# Reading a nanobody interface with PqqD

The target is the pyrroloquinoline quinone biosynthesis peptide chaperone PqqD, from Pseudomonadota.

Target sequence: MDNESSAPDQPTLHRAFHVNSHYRLQWEEAQQCHVLLYPEGMVRLSATATEILQRCLEPVTLSALVTRLCAAFADAPADVIAQDVEEFVADALQQGWLVDAG

Starting nanobody, numbered sequentially along the chain: QVQLVESGGGLVQAGGSLRLSCAASGRTSSIKIMAWFRQAPGKEREFVAAVDRLRRTNYADSVKGRFTISRDNAKNTVFLQMNSLKPEDTAVYYCAAKDSLVLNPYREDDYYWGQGTQVTVSS

Modelled complex:
């Protein structure tokens, strides 16, 4: 039975990752939001998804990413930021929007 | 399994204010975005405003500066403060919730929807 030290830090995502070069993060005037653009289409991003991906243009670890977002959005609870970032990063890695740097 | 219950609609004179509320229940821990849409008679439903759990917001151009969206994450409730109301704001307003930070333009949105509340702005 694991103690809290093995689960809550998500250190299992200990390697750096970055936006997959197959995609381009940009503002899309027709959509009035940022998108991840690729040859067959685009993925529309919420405001928070944009903030996350803008900080992943260069390699970053999950812990560093969460720390930077907590500093930038101090008016939001840190545990909410961590949860939403962790879930988004996991999904983005699965979808191939983010890739391991190493 | 998310249920949304709206309240706060009604009749108001041009220039007036209304505050809409929407409470979410059920599997609310998965909700990332809460939003308001509206539909006027004979028109397509249109986006009004959205707010995520970091309280970052998006607004349609037609309501910027007049409407303010906010949320209470602990109570899973979203609000729309509507000021400086115009007759063209007359519509059924729908609360919506989404369990993803991705606003998928290539598939039908997987929003959960409320039943709507009527807002009527008279001249």

Every structure and outcome here comes from computed predictions of the interface, with no affinity measured.

## Candidate 1: Arg53Lys and Val102Pro

How does the starting binder fare with Arg53Lys in CDR2 and Val102Pro in CDR3?

Result: Predicted affinity is much lower, and no reliable pose emerges. In the starting design, Arg53 rests against target Val80, hydrogen-bonds to Gln83 and forms a salt bridge with Asp84. Binder Val102 sits against target Val43 and Trp97. Lysine keeps the charge but offers less hydrogen bonding, while proline constrains the backbone. Either could be responsible, and the starting design remains the incumbent.

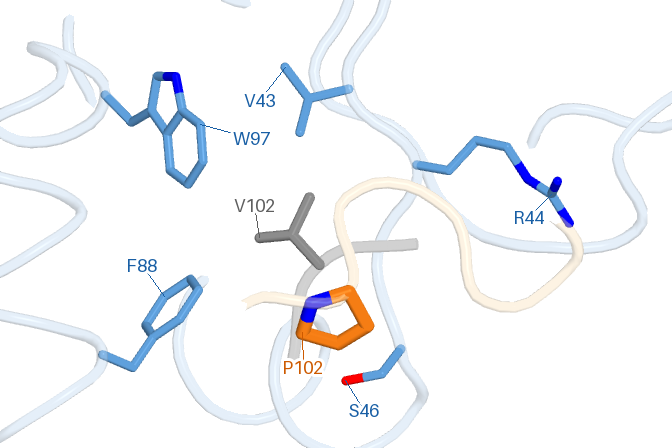
Val102Pro is overlaid on the earlier pose near target Val43 and Trp97, with the old side chain gray, the new one orange and target residues blue. Dashes in these pictures mark polar contacts in a single prediction; the description keeps to bonds found in a majority of the models.

## Candidate 2: Tyr106Ile

What does Tyr106Ile do to CDR3?

Result: It leaves predicted affinity far lower, with no dependable pose. Tyr106 lies against target Met42 and hydrogen-bonds to its backbone. Isoleucine has neither the ring nor the hydroxyl, so it probably cannot reproduce that fit.

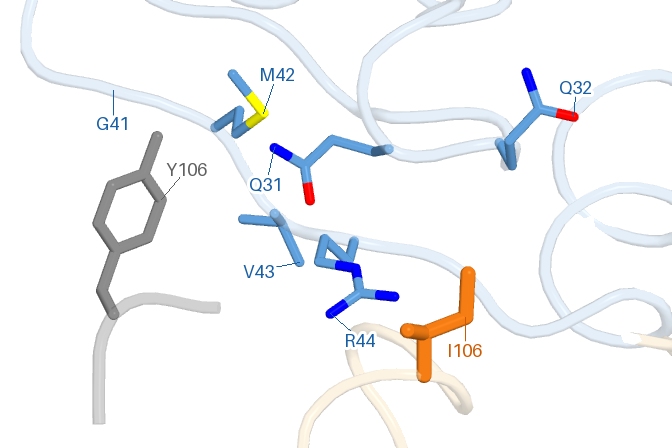
Tyr106Ile is overlaid on the earlier pose near target Met42, Val43 and Arg44.

## Candidate 3: Asp109Glu

Does Asp109Glu, which lengthens an acidic CDR3 side chain, matter?

Result: Predicted affinity is higher, and this candidate becomes the incumbent. Neither residue makes steady contact with the target. Binder Asn104, however, gains a hydrogen bond to the target's Met42 backbone and contact with Val43, suggesting an indirect effect on how the loop sits.

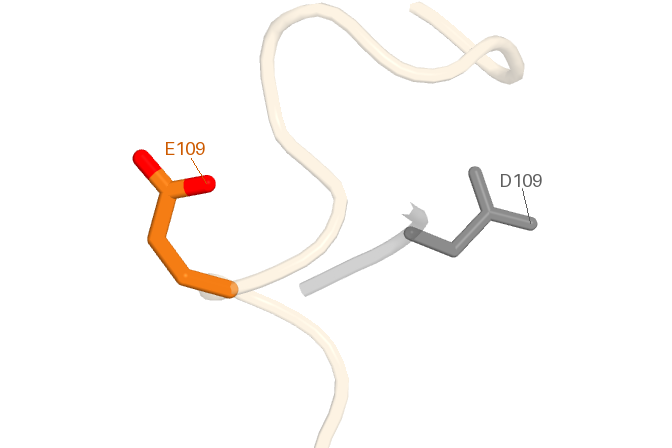
Asp109Glu is shown on the new pose, with no target residue close enough to draw.

## Candidate 4: Arg53Val, Arg56Gly and Leu103Ile

What follows when Arg53Val and Arg56Gly in CDR2 accompany Leu103Ile in CDR3?

Result: Predicted affinity ends up much lower, and the pose is uncertain. In the incumbent, Arg53 pairs with target Asp84, while Arg56 pairs with Glu51 and leans on Ala47 and Phe73. Binder Leu103 lies along target Arg44, Leu45 and Ser46, making a backbone hydrogen bond with Arg44. Valine and glycine cannot form the salt bridges, but the loss cannot be assigned to one mutation.

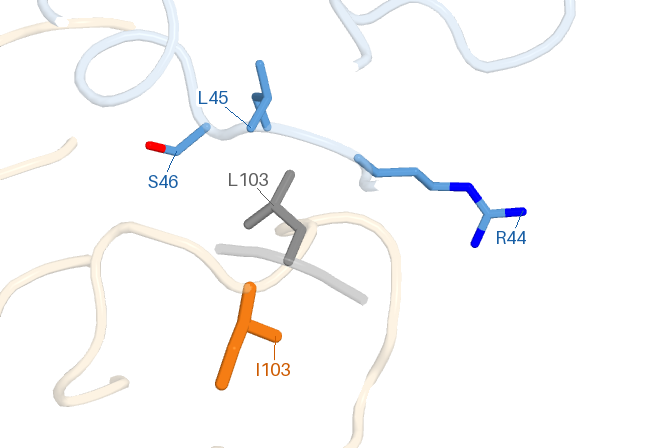
Leu103Ile is shown beside target Arg44, Leu45 and Ser46.

## Candidate 5: Leu103Ile

How does Leu103Ile behave alone?

Result: This candidate has lower predicted affinity. Isoleucine only grazes the target from Val43 to Ser46, losing leucine's backbone bond to Arg44. Binder Asn104 also loses its contacts with target Met42 and Val43. Branching nearer the backbone may unsettle the loop in this sequence context.

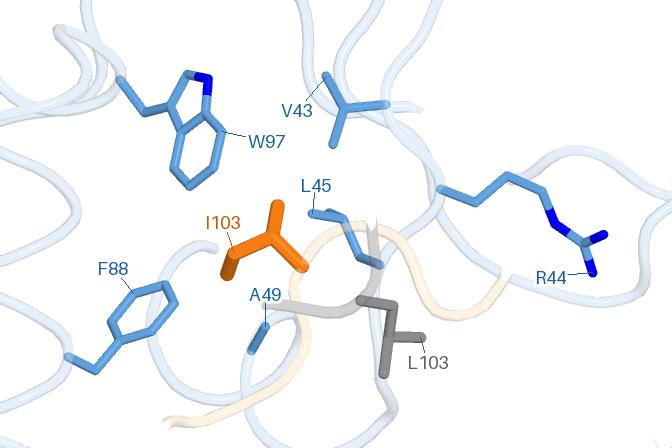
Leu103Ile is shown on the new pose near target Val43, Arg44 and Leu45.

## Candidate 6: Asp52Phe and Tyr106Trp

What comes of two larger aromatics, Asp52Phe in CDR2 and Tyr106Trp in CDR3?

Result: Far lower predicted affinity follows, without a trustworthy pose. Asp52 hydrogen-bonds to the side chain and backbone of target Thr48, which a phenyl ring cannot do. Tyr106, which in the incumbent rests on target Trp97, also becomes bulkier. Lost bonds and crowding are both plausible causes.

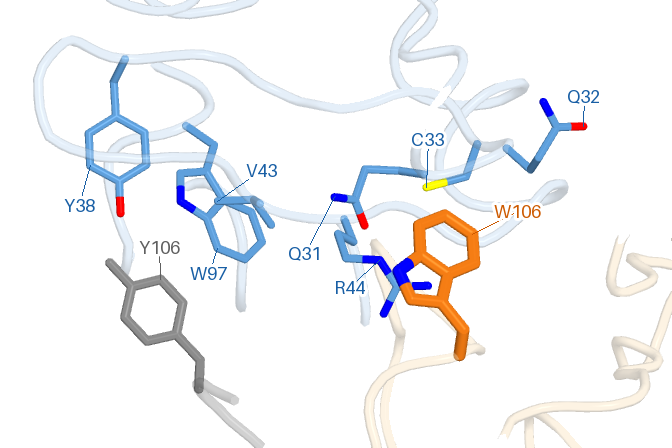
Tyr106Trp is overlaid on the earlier pose near target Tyr38, Val43 and Trp97.

## Candidate 7: Asn58Leu and Tyr106Leu

How do two leucines fare, Asn58Leu in CDR2 and Tyr106Leu in CDR3?

Result: The pair makes predicted affinity much lower and the pose unreliable. Asn58 only brushes target Gln32 and Ala47, whereas Tyr106 contacts Trp97. Losing tyrosine seems the likelier cause, given candidate 2, though neither mutation is isolated.

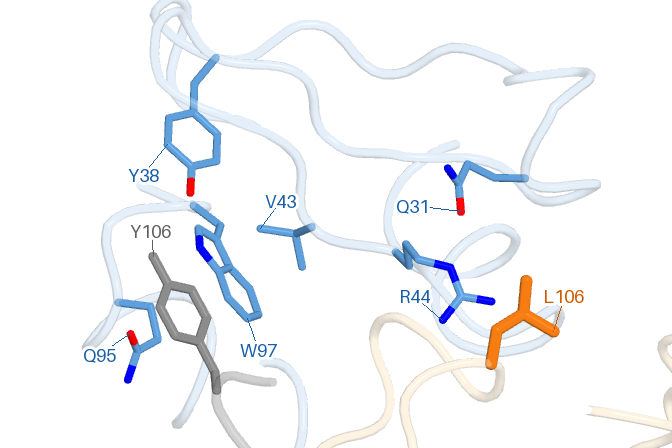
Tyr106Leu is overlaid on the earlier pose near target Val43 and Trp97.

## Candidate 8: Leu103Val

What happens when Leu103Val shortens this CDR3 side chain?

Result: Predicted affinity is far lower. Valine scarcely reaches target Arg44, Leu45 and Ser46, and the backbone bond to Arg44 disappears. Binder Leu101 loses its backbone pairing with target Ser46, and binder Asn104 loses its hold on Met42 and Val43. In this context, the mutation appears to loosen a whole stretch of loop.

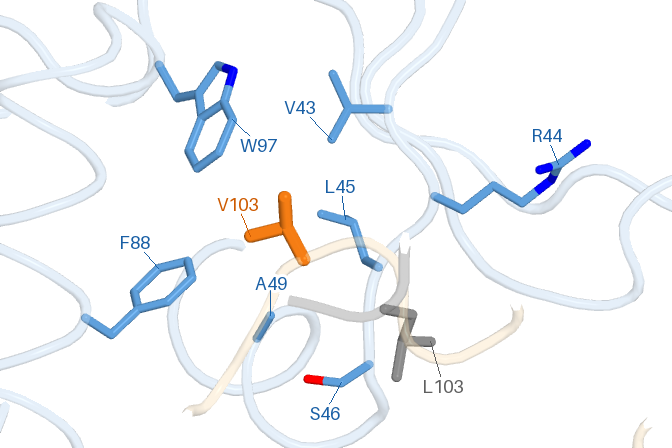
Leu103Val is shown on the new pose near target Arg44, Leu45 and Ser46.

## Candidate 9: Arg107Val

What is the effect of removing a CDR3 charge with Arg107Val?

Result: The mutation gives lower predicted affinity. Arg107 forms a salt bridge with target Asp91, while the short, neutral valine finds no steady partner. Binder Asn104 also loses contact with target Arg44. The charge pair may help hold the incumbent's loop in place.

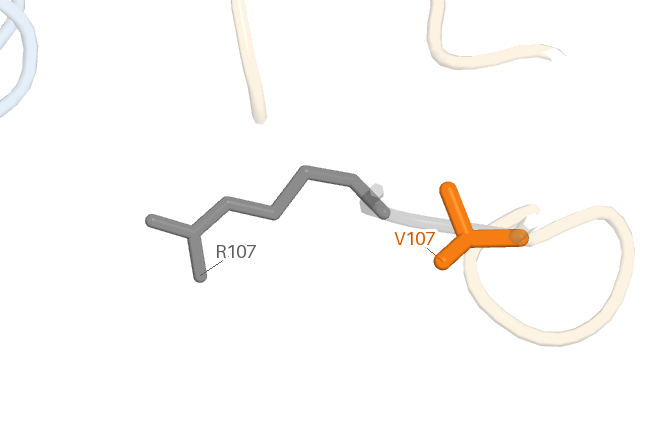
Arg107Val is shown on the new pose, with no target residue near enough to draw.

## Candidate 10: Leu54Val

How does CDR2 respond to Leu54Val?

Result: Predicted affinity comes out much lower, with no convincing pose. Leu54 nestles against the target's hydrophobic Phe73 and Ile81. Valine is also nonpolar but shorter, so leucine's reach and shape probably matter.

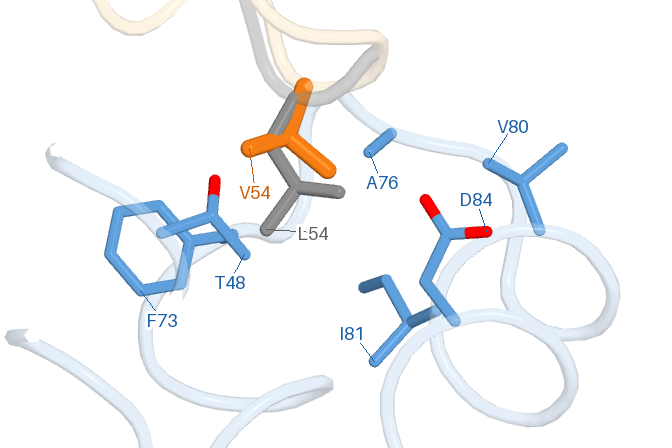
Leu54Val is overlaid on the earlier pose near target Phe73 and Ile81.

## Candidate 11: Asp52Asn, Leu54His and Leu103Phe

What do Asp52Asn and Leu54His in CDR2 do alongside Leu103Phe in CDR3?

Result: Together they give far lower predicted affinity and no settled pose. Asparagine removes the charge facing target Thr48, histidine brings a polar ring to Phe73 and Ile81, and phenylalanine adds bulk beside Arg44. Any of these could disturb the fit.

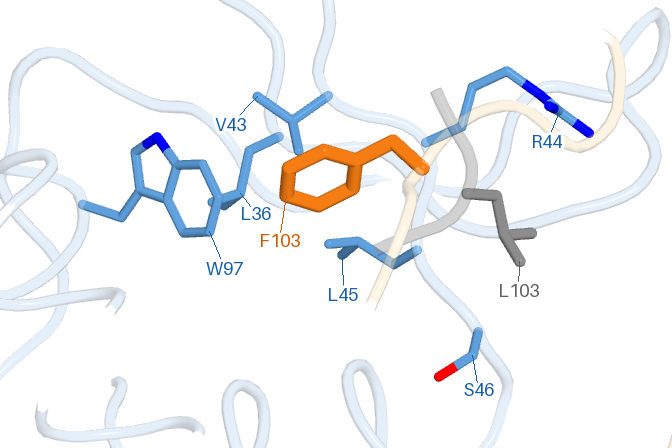
Leu103Phe is overlaid on the earlier pose near target Arg44, Leu45 and Ser46.

## Candidate 12: Arg53Ile

What does a hydrophobic substitution, Arg53Ile, do in CDR2?

Result: The computed affinity is much lower, and the binder has no reliable placement. Isoleucine might match arginine's contact with target Val80, but it offers nothing to Asp84. This suggests that position 53 needs a polar partner for that acid.

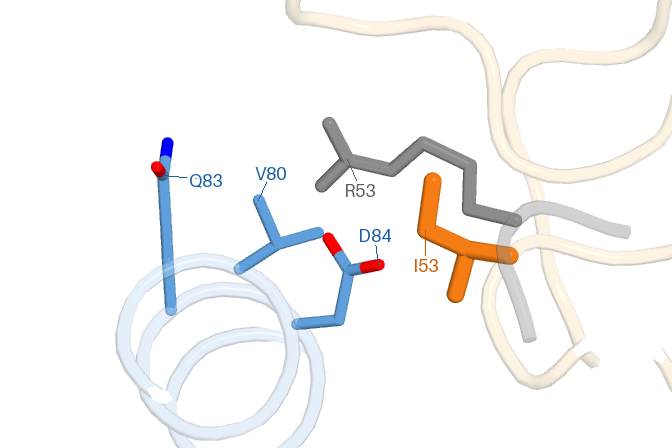
Arg53Ile is shown with target Val80, Gln83 and Asp84.

## Candidate 13: Asp52Gln and Arg55Tyr

How do Asp52Gln and Arg55Tyr, both in CDR2, compare with the incumbent?

Result: Their predicted affinity is far lower, and the pose is unresolved. Arg55 makes only glancing contact with target Asp75, while Asp52 hydrogen-bonds to Thr48. The longer, neutral glutamine may miss that geometry, although tyrosine could also contribute.

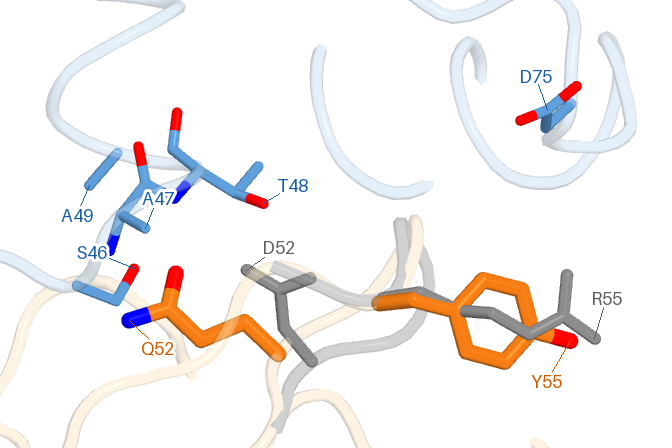
Asp52Gln and Arg55Tyr are overlaid on the earlier pose near target Thr48 and Asp75.

## Candidate 14: Arg53Ile and Asn104Arg

What changes when Asn104Arg in CDR3 joins Arg53Ile?

Result: Predicted affinity is again much lower than the incumbent's, with no dependable pose. Asn104 bonds to the target's Met42 backbone and contacts Val43 and Arg44, where another arginine might be repelled. Since Arg53Ile alone gives a large loss, little can be concluded about position 104.

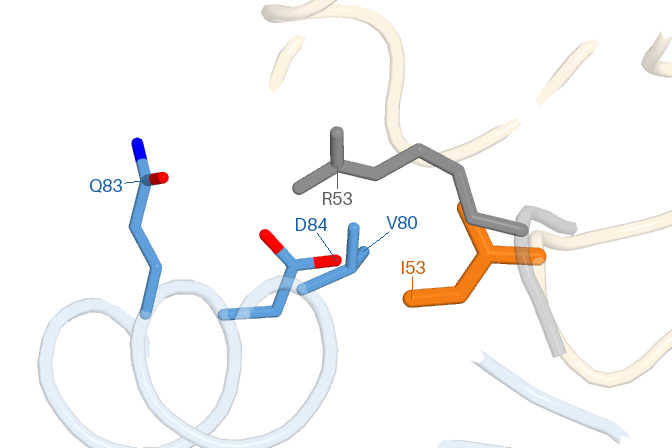
Arg53Ile is shown beside target Val80, Gln83 and Asp84.

## Candidate 15: Arg56Ile

How does the same substitution fare further along CDR2, as Arg56Ile?

Result: Higher predicted affinity makes this the incumbent. Isoleucine gives up the salt bridge with target Glu51 but rests against Ala47, Glu51 and Phe73. Binder Arg53 gains close contact with target Asp84, while binder Asn104 loses its Met42 and Val43 contacts. A compact hydrophobic side chain seems to suit this patch better than a flexible, charged one.

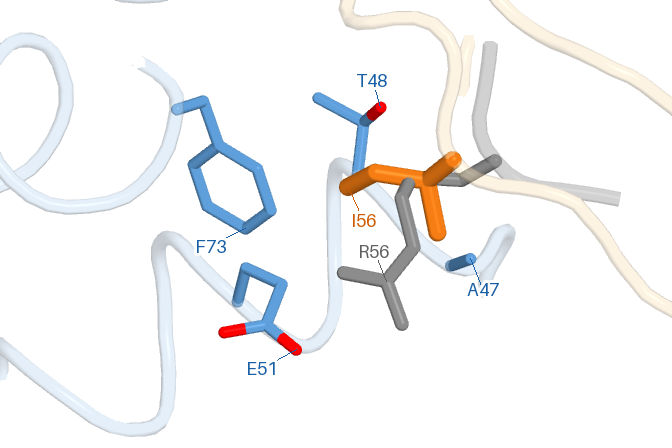
Arg56Ile is shown with target Ala47, Thr48, Glu51 and Phe73.

## Candidate 16: Leu103Val

How does Leu103Val fare with Ile56 in place?

Result: It yields much lower predicted affinity. Leucine's backbone bond to target Arg44 and its fit along Arg44 to Ser46 give way to faint contact with Val43 and Arg44. Ile56 does not appear to compensate.

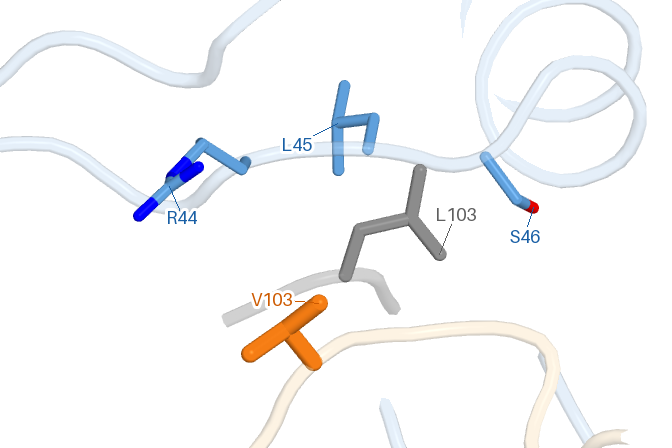
Leu103Val is shown with target Arg44, Leu45 and Ser46.

## Candidate 17: Arg53Asn, Lys98Thr and Leu103Val

What if Leu103Val comes with Arg53Asn in CDR2 and Lys98Thr in CDR3?

Result: Predicted affinity is higher, and all three mutations enter the incumbent. Asn53 keeps contact with target Val80 and Asp84, replacing the salt bridge with a hydrogen bond. Binder Val103 now pairs its backbone with target Ser46 instead of Arg44, and binder Arg55 gains contact with target Ala76. Position 98 has no steady target contact before or after.

Since valine alone is unfavorable, its companions may permit a different loop arrangement. No single mutation can take the credit.

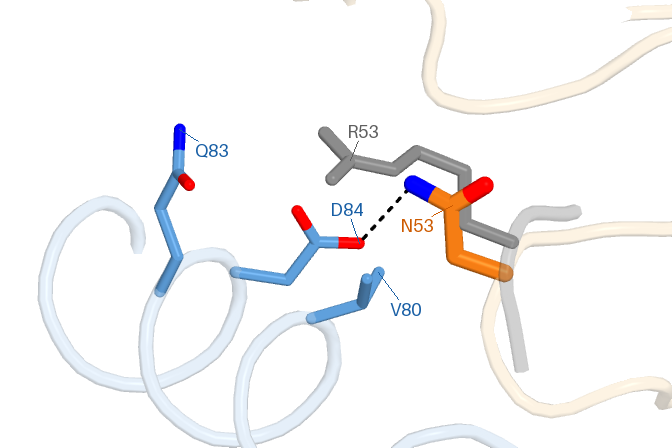
Arg53Asn is shown with target Val80, Gln83 and Asp84.

## Candidate 18: Ile33Pro, Leu54Tyr and Leu101Phe

What comes of Ile33Pro, Leu54Tyr and Leu101Phe, one in each CDR?

Result: The combination has far lower predicted affinity and no credible pose. Ile33 only skims target Ser46, and Leu54 fits against Thr48, Phe73 and Ile81. Binder Leu101 contacts target Thr48 and Phe88 while its backbone bonds to Ser46. Larger rings may crowd these sites, or proline may distort CDR1.

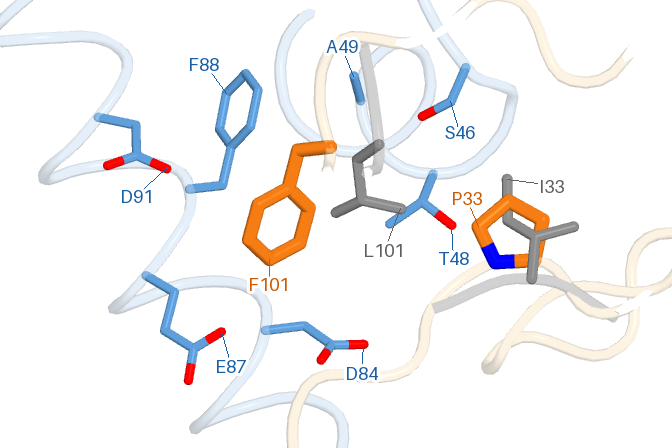
Leu101Phe and Ile33Pro are shown near target Ser46, Thr48 and Phe88.

## Candidate 19: Asn58His and Glu109Asp

What happens with Asn58His in CDR2 and Glu109Asp, which restores the original CDR3 residue?

Result: This pair has higher predicted affinity and becomes the incumbent. His58, like asparagine, only brushes target Ala47. Asp109 lightly touches target Arg44, where glutamate has no steady contact, and binder Asp52 loses its bond to the Thr48 backbone. These contacts do not explain the gain.

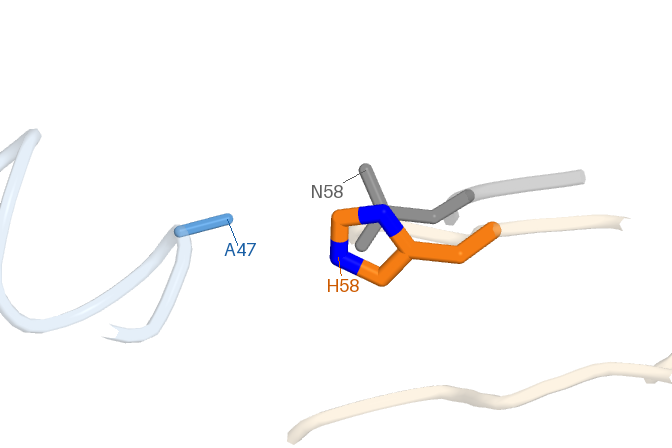
Asn58His is shown beside target Ala47.

## The final design

Candidate 19 is the best overall, with a confidently modelled interface and much higher predicted affinity than the start. It carries Arg53Asn, Arg56Ile, Asn58His, Lys98Thr and Leu103Val.

Final sequence: QVQLVESGGGLVQAGGSLRLSCAASGRTSSIKIMAWFRQAPGKEREFVAAVDNLRITHYADSVKGRFTISRDNAKNTVFLQMNSLKPEDTAVYYCAATDSLVVNPYREDDYYWGQGTQVTVSS

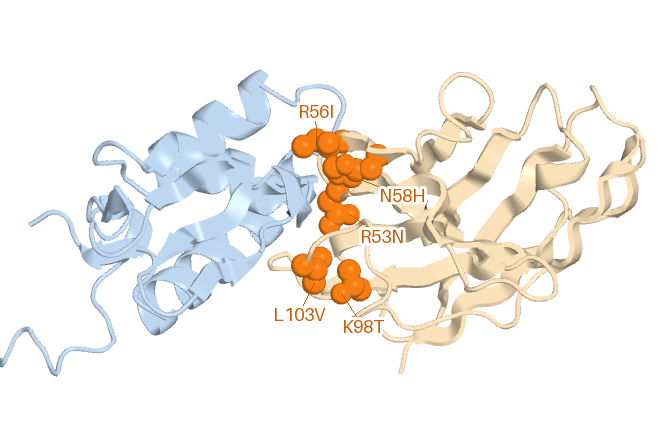
The final complex shows the target in pale blue and the binder in pale orange, with side chains that differ from the start as orange spheres.

## What PqqD wants from a binder

In CDR2, the predictions favor leucine at 54 against target Phe73 and Ile81, and isoleucine at 56 against Ala47 and Phe73. Position 53 appears to need a polar partner for target Asp84, either arginine or, in the final context, asparagine. Binder Asp52 hydrogen-bonds to target Thr48, though its replacements are never tested alone. In CDR1, Lys32 forms salt bridges with target Asp84 and Glu87.

In CDR3, the favored arrangement pairs the backbones of Leu101 and Val103 with target Ser46. Binder Leu101 supplies a hydrophobic side chain for target Thr48 and Phe88, and binder Val102 does so for Val43 and Trp97. Position 103 depends on context, with valine favored only alongside Asn53 and Thr98.

The predictions argue against shortening Leu54, putting a hydrophobic residue at 53, replacing Tyr106, or swapping Leu103 for valine or isoleucine alone. They also favor arginine over valine at 107 where it pairs with target Asp91, although in the final model it lies near the like-charged Arg44.